# Designing a minibinder for a Bosea HEPN domain protein

The surface to be covered is a spread of helices, where nonpolar patches lie among charged side chains. It belongs to the SAV-6107-like HEPN domain-containing protein from an unclassified Bosea.

Target sequence: MNHHVAVNGPGLADAEWQRLTGAANDAFAAGDRLREALLLYRAAFAEAERLFHAAEIAPSDVPAPTIFVVSCQNLAEATRRSEGDEAARAWLRRAFDRLVATAESPRMPLNLRIDCMRDLKIAFLSLAEHNRDEAAFAPEKQGLIERGRSAVLSVTQLVEHFARAGCEKAGTGFSH

Starting minibinder, 65 residues: MSKEFDLEISPEDLKNPALREYFELKKEAREIVVELFGDEEKIEKILEKYREEFFGFFLIKRRKK

In silico complex, binder last:
């Protein structure tokens, strides 16, 4: 079975994000172009925000929450080298906060809420890694844990509600 | 662990495709809660794998397991 890409390159909805991130990664790897890498990662983040907002409005062909988290992670790493650890951690918190807020929001599309729930793992792990040796992180970690659990519960309860409402509307399935 | 994440499913519920999808999502949700929010030793092991994958610079095509 052959798999064919029907549309090559820039036709993908996240192609600009991929291009900017790739260019930023190249500049970052060079070692002497950190300012250029930061500018490109910020441009990629602006595109990630655009894609995320579009996913709030209509079904999306791209993994907008993952794209947003990766852009925050890239900025955290680049920012850590130029502005220190606290500035880097702020980017990682932004990712986690956005996923939780979206997953819990009744106004957001269910598929986006589910995708945000799925990405809580990597967003939390990034924060935990950057804060391994910070005594002040222990209270923050517990708060993040409680918020993560609440967000997961919010999503699963809504999905259960719709699944059972569909069963009730069908009016069948209790006789077997 | 909370009863909200119990994985019990009735035989009648298994016949309904929407409820089967819900229970599959619930399994995924429970793994997230148990792995991330309930066991410090698992978190450290997962962090070692995260560092090896180097998500910050290579994750354009990340796949969930």
């Amino acid at each position: 079975m052959n798999h064919h890409v029907a549309v090559n390159g820039p036709g993908l909805a996240d192609a600009e994000w991929q291009r900017l991130t790739g260019a930023a990664n190249d500049a970052f790897a060079a070692g002497d172009r950190l300012r250029e890498a930061l500018l490109l990662y910020r441009a990629a983040f602006a595109e990630a925000e655009r894609l995320f907002h579009a996913a709030e409005i209509a079904p999306s062909d791209v993994p907008a929450p993952t794209i947003f988290v990766v852009s925050c992670q890239n900025l955290a790493e680049a920012t850590r080298r130029s502005e220190g650890d606290e500035a880097a951690r702020a980017w990682l918190r932004r990712a986690f906060d956005r996923l939780v807020a979206t997953a819990e929001s009744p106004r957001m599309p269910l598929n986006l809420r589910i995708d945000c729930m799925r990405d809580l793992k990597i967003a939390f792990l990034s924060l935990a890694e950057h804060n391994r040796d910070e005594a002040a992180f222990a209270p923050e970690k517990q708060g993040l844990i409680e918020r993560g659990r609440s967000a997961v519960l919010s999503v699963t309860q809504l999905v259960e509600h719709f699944a059972r409402a569909g069963c009730e509307k069908a009016g069948t399935g209790f006789s077997h | 662990m909370s009863k909200e994440f119990d994985l019990e499913i009735s035989p009648e519920d298994l016949k309904n495709p929407a409820l089967r999808e819900y229970f599959e999502l619930k399994k995924e949700a429970r793994e997230i809660v148990v792995e991330l929010f309930g066991d410090e030793e698992k978190i450290e092991k997962i962090l070692e794998k995260y560092r090896e994958e180097f998500f910050g610079f290579f994750l354009i095509k990340r796949r969930k397991k």

All structures and binding outcomes here are computed, not measured. Each candidate edits the baseline, the best binder so far.

## Candidate 1

Binder Lys15, in helix 1, has no stable contact, while loop residue Phe57 rests against target Phe28 and Glu77. Would you expect K15F with F57W to loosen the binder's hold?

Prediction: Yes, it loosens. No reliable bound arrangement emerges, so contacts cannot tell us which edit is responsible. We keep the starting design.

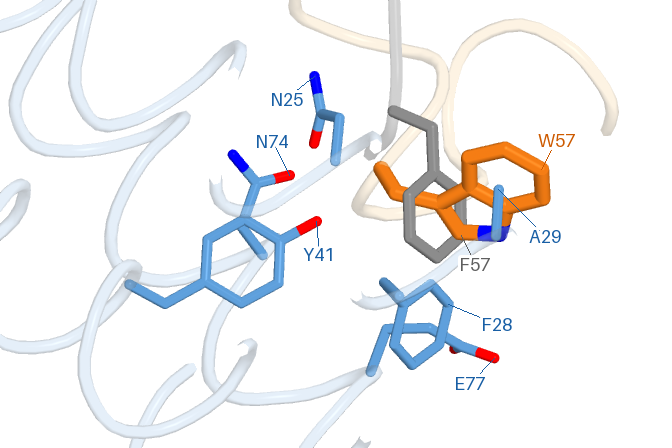
F57W near target Phe28 and Glu77, with the old side chain gray, the new one orange and target residues blue. These views use one predicted model apiece and draw its polar contacts as dashes; a bond that most other predictions lack is treated as absent in the text.

## Candidate 2

In binder helix 2, Leu36 lies against target Phe124; Lys61, in the tail, has no regular partner. What happens to binding with L36G and K61L?

Prediction: It improves, and both edits enter the baseline. Gly36 grazes target Lys121 and Phe124, Leu61 brushes target Trp17, and the binder shifts, bringing its Val33 against target Arg149. Removing bulk may let the helix settle differently, though neither edit is tested alone.

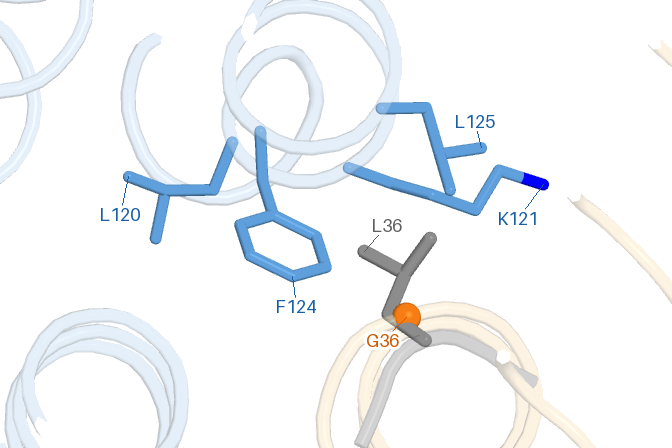
L36G beside target Lys121 and Phe124.

## Candidate 3

Binder loop residue Ser10 makes no lasting contact, whereas Phe58 meets target Asn25, Tyr41 and Asn74. Which label fits S10I with F58T: beneficial, detrimental or neutral?

Prediction: Strongly detrimental, so the baseline stands. The binder cannot be placed with confidence. Losing the ring's packing may matter on this baseline, but Ile10 could also be responsible.

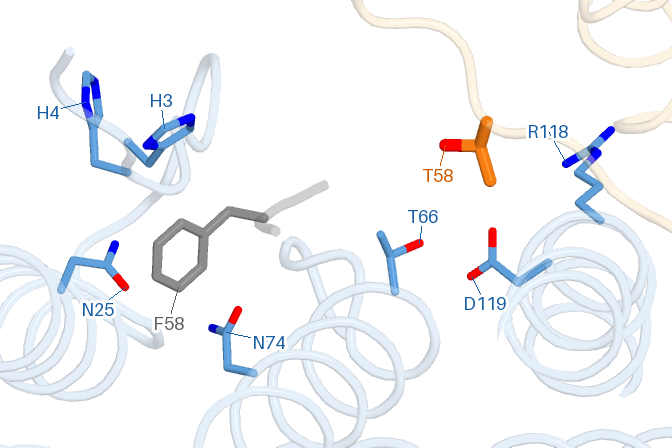
F58T overlaid on the baseline pose, with target residues including Asn25 and Asn74.

## Candidate 4

Asp13, in binder helix 1, forms a salt bridge with target Arg164. Leu19, in helix 2, touches target Ala163, Arg164 and Cys167. Should D13E with L19M weaken the grip?

Prediction: No, it tightens, and we carry both forward. In a shifted pose, Glu13 keeps the bridge and Met19 still meets target Ala163 and Arg164. Longer, flexible side chains may reach these partners more comfortably.

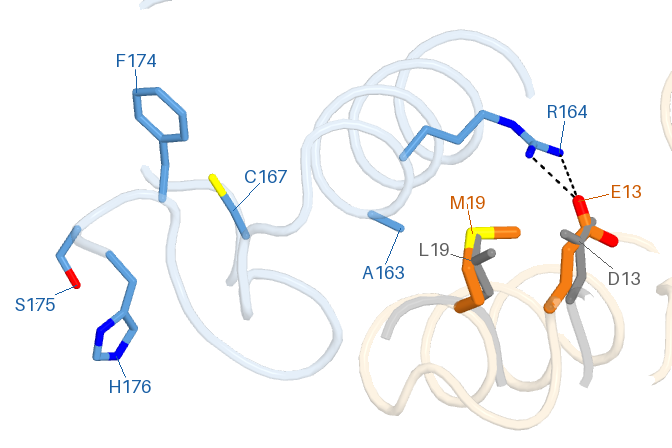
L19M and D13E near target Ala163, Arg164 and Cys167.

## Candidate 5

Binder loop residues Ser2, Ile9 and Ile60 currently have no consistent target contact. How does binding respond to S2L, I9F and I60F?

Prediction: It improves, and all three join the baseline. Phe60 reaches target Gln73, while Leu2 and Phe9 remain unengaged. The binder also moves, setting its Ile43 against target Ile145. The added packing may explain the gain, but no single edit can claim it.

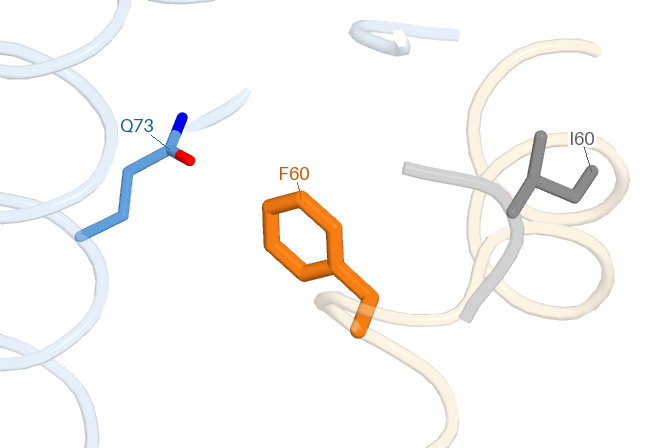
I60F beside target Gln73, with the old binder overlaid on the new pose.

## Candidate 6

Binder loop residue Asn16 touches target Cys167, Glu28 in helix 2 forms a salt bridge with target Arg118, and Phe57 now lacks a steady partner. Are N16R, E28K and F57L together beneficial, detrimental or neutral?

Prediction: Detrimental by a wide margin, and none is kept. No dependable complex emerges. Turning a salt bridge into a pair of positive charges is a plausible cause, although the other edits may contribute.

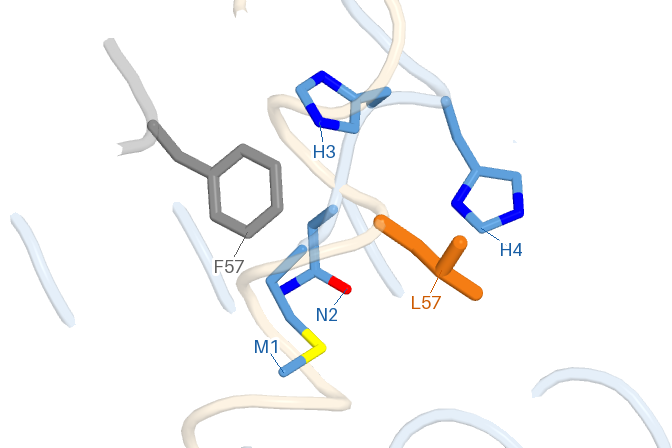
F57L overlaid on the baseline pose, near target Met1 through His4.

## Candidate 7

Ala29, in binder helix 2, lightly contacts target Met117, Val152 and Thr156. Leu47, in helix 3, sits against target Leu125 and Ala128. Would you expect A29V with L47D to loosen the hold?

Prediction: Yes, greatly, and we discard both. The binder's placement becomes uncertain. Valine may crowd a tight space, or aspartate may sit poorly on a nonpolar patch near target Glu129.

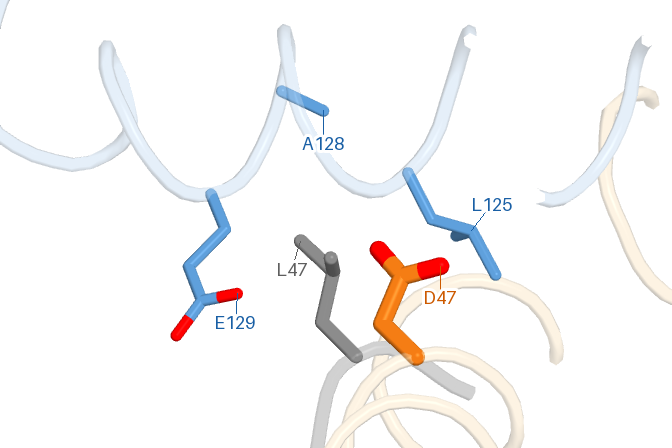
L47D with target Leu125, Ala128 and Glu129.

## Candidate 8

Phe57, in the binder's tail, still has no stable contact. What happens if we go with N57 in its place, the edit F57N?

Prediction: Binding is roughly unchanged, and the baseline stays. The pose moves, but Asn57 finds no partner either, suggesting that the ring contributes little at this stage.

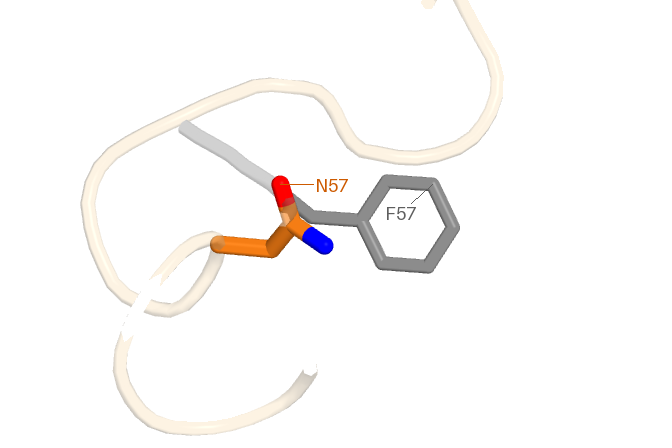
F57N with the old binder overlaid on the new pose and no target residue close enough to draw.

## Candidate 9

Ile46, in binder helix 3, leans on target Leu125. Which would you choose for I46G: beneficial, detrimental or neutral?

Prediction: Beneficial, giving a new baseline. Gly46 only skims target Leu125, but the binder repositions and its Tyr50 gains packing against target Ser126 and Glu129. Glycine usually costs helix stability; here the room it frees may let a neighbor fit better.

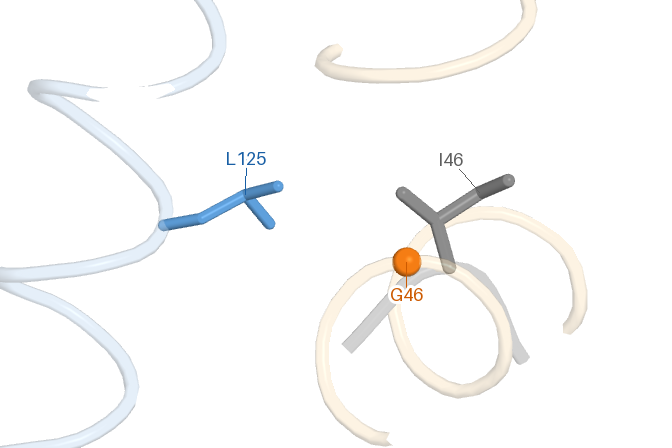
I46G beside target Leu125.

## Candidate 10

Neither Glu48, in binder helix 3, nor Leu59, in the tail, regularly touches the target. Do E48K and L59Q loosen the hold?

Prediction: No, it is about the same, and neither is adopted. The new side chains also stay unengaged, which probably explains why even a charge reversal is tolerated.

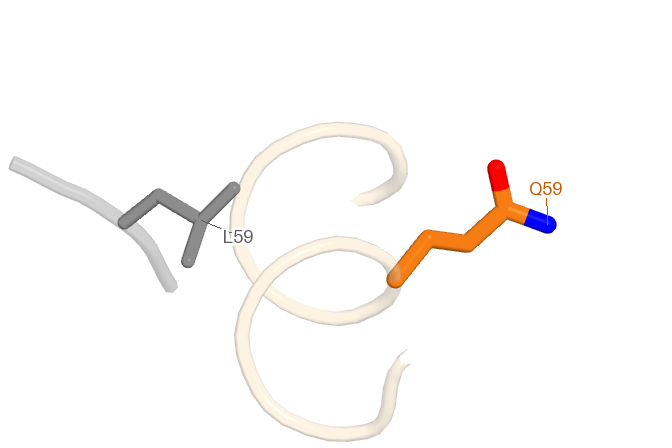
L59Q with the old binder overlaid on the new pose and no target residue within drawing range.

## Candidate 11

Ile43, in binder helix 3, nestles against target Phe124, Lys141 and Ile145. What does I43K do to binding?

Prediction: It gets much weaker, so isoleucine stays. No convincing bound pose remains, and this time the edit stands alone. Lysine probably brings charge into a nonpolar patch, beside the already positive target Lys141.

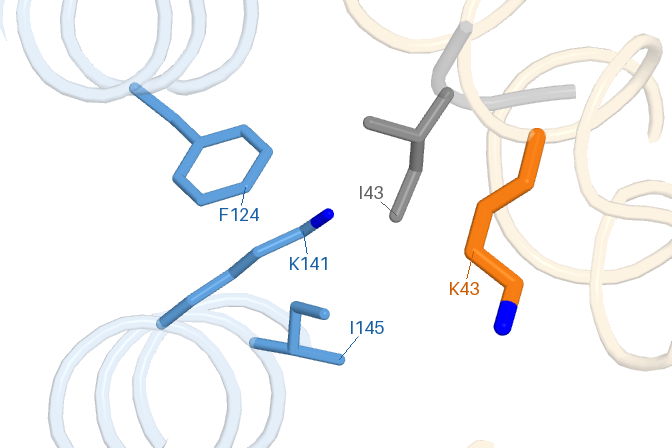
I43K overlaid on the baseline pose, with target Phe124, Lys141 and Ile145.

## Candidate 12

Glu35, in binder helix 2, grazes target Lys121. Tyr50, in helix 3, covers target Ile122, Leu125, Ser126 and Glu129, while Leu59 is unengaged. Would you call E35T, Y50F and L59M beneficial, detrimental or neutral?

Prediction: Neutral, leaving the baseline unchanged. Thr35 hydrogen-bonds to target Lys121, Met59 stays free, and Phe50 keeps the same partners, suggesting the hydroxyl is dispensable. As the pose shifts, target Lys141 trades packing with binder Ile43 for a salt bridge with binder Glu40.

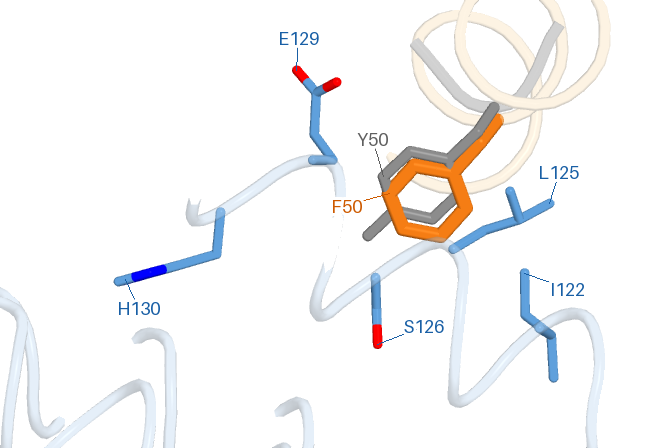
Y50F with target Ile122, Leu125, Ser126 and Glu129.

## Candidate 13

Arg51, in binder helix 3, forms a salt bridge with target Glu129 but lies near the like-charged target Arg132. Binder Phe58 now touches target Gln73. Will R51K with F58P weaken the grip?

Prediction: No, it is roughly unchanged, and we keep the baseline. Lys51 has no lasting contact, and Pro58 meets target Asn25. In the shifted pose, binder Glu40 and Glu44 pair with target Lys141 and Arg132, respectively, and binder Phe57 reaches target Glu77. Binder Ile43 and Tyr50 lose some packing, so gains and losses may cancel.

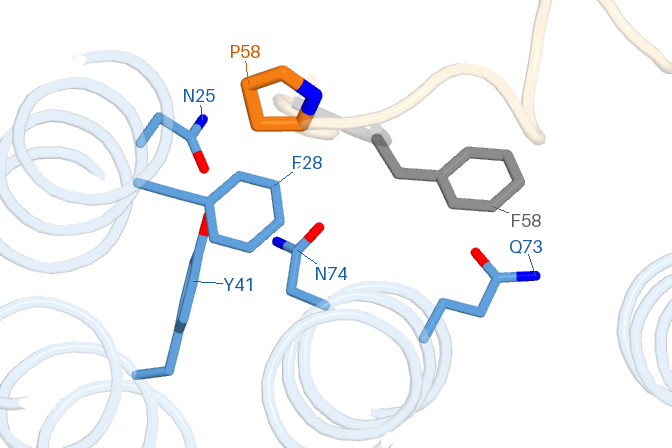
F58P among target Asn25, Phe28 and Gln73.

## Candidate 14

Binder Ser10 remains unengaged, and Leu47 now contacts target Leu125, Ala128 and Glu129. What happens with S10T and L47I?

Prediction: Very little, and neither is retained. Thr10 has no partner, while Ile47 meets target Ala128, Glu129 and Arg132. The pose shifts, again pairing binder Glu40 and Glu44 with target Lys141 and Arg132. Isoleucine plausibly preserves the nonpolar character this site suits.

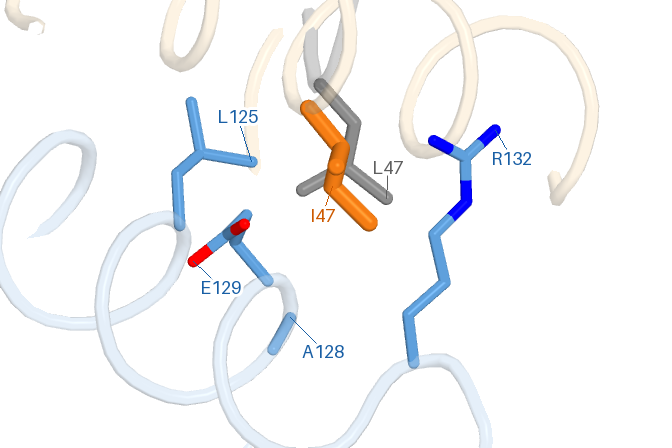
L47I with target Leu125, Ala128, Glu129 and Arg132.

## Candidate 15

Binder Ala29 still brushes target Met117, Val152 and Thr156, while Leu61 now has no stable contact. Is A29Q with L61N beneficial, detrimental or neutral?

Prediction: Severely detrimental, so the baseline holds. No trustworthy pose emerges. Both candidates that enlarge Ala29 fare badly, which suggests crowding, although each carries a second edit.

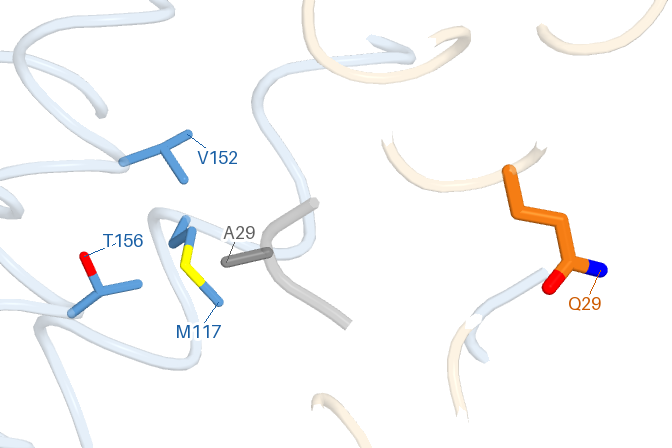
A29Q overlaid on the baseline pose, with target Met117, Val152 and Thr156.

## What does this target want?

The best design is candidate 9, carrying S2L, I9F, D13E, L19M, L36G, I46G, I60F and K61L. It is predicted to bind far better than the start, with a confidently modelled interface.

Final sequence: MLKEFDLEFSPEELKNPAMREYFELKKEAREIVVEGFGDEEKIEKGLEKYREEFFGFFLFLRRKK

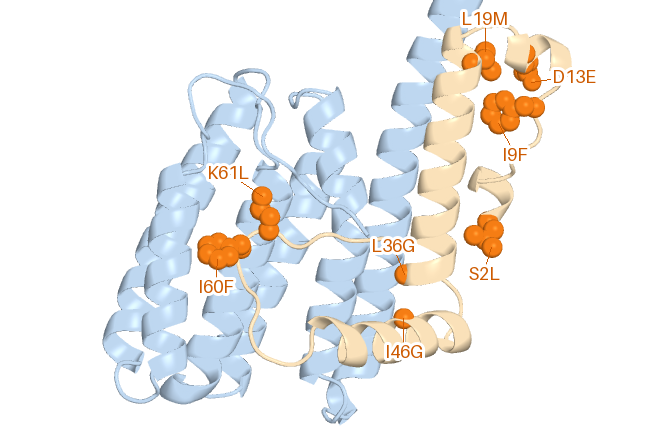
The final complex, with the target pale blue, the binder pale orange and side chains that differ from the start as orange spheres.

The predictions favor a largely nonpolar interface built on binder helices 2 and 3. Binder Met19, Tyr22, Leu25, Ile32 and Val33 line helix 2, and Phe37, in the connecting loop, lodges among target residues including Phe96, Leu120 and Phe124. Of these, only position 19 is tested by an edit. Helix 3 appears to want aliphatic side chains at 43 and 47 and an aromatic ring at 50. Acidic binder residues at 13 and 28 complement target Arg164 and Arg118.

Small residues are favored too: glycine at binder position 46 and, less certainly, glycine at 36 and alanine at 29. The tail tolerates several edits in later baselines. The clearest thing to avoid is lysine at 43. Combined edits also warn against aspartate at 47, positive charge at 28 and extra bulk at 29.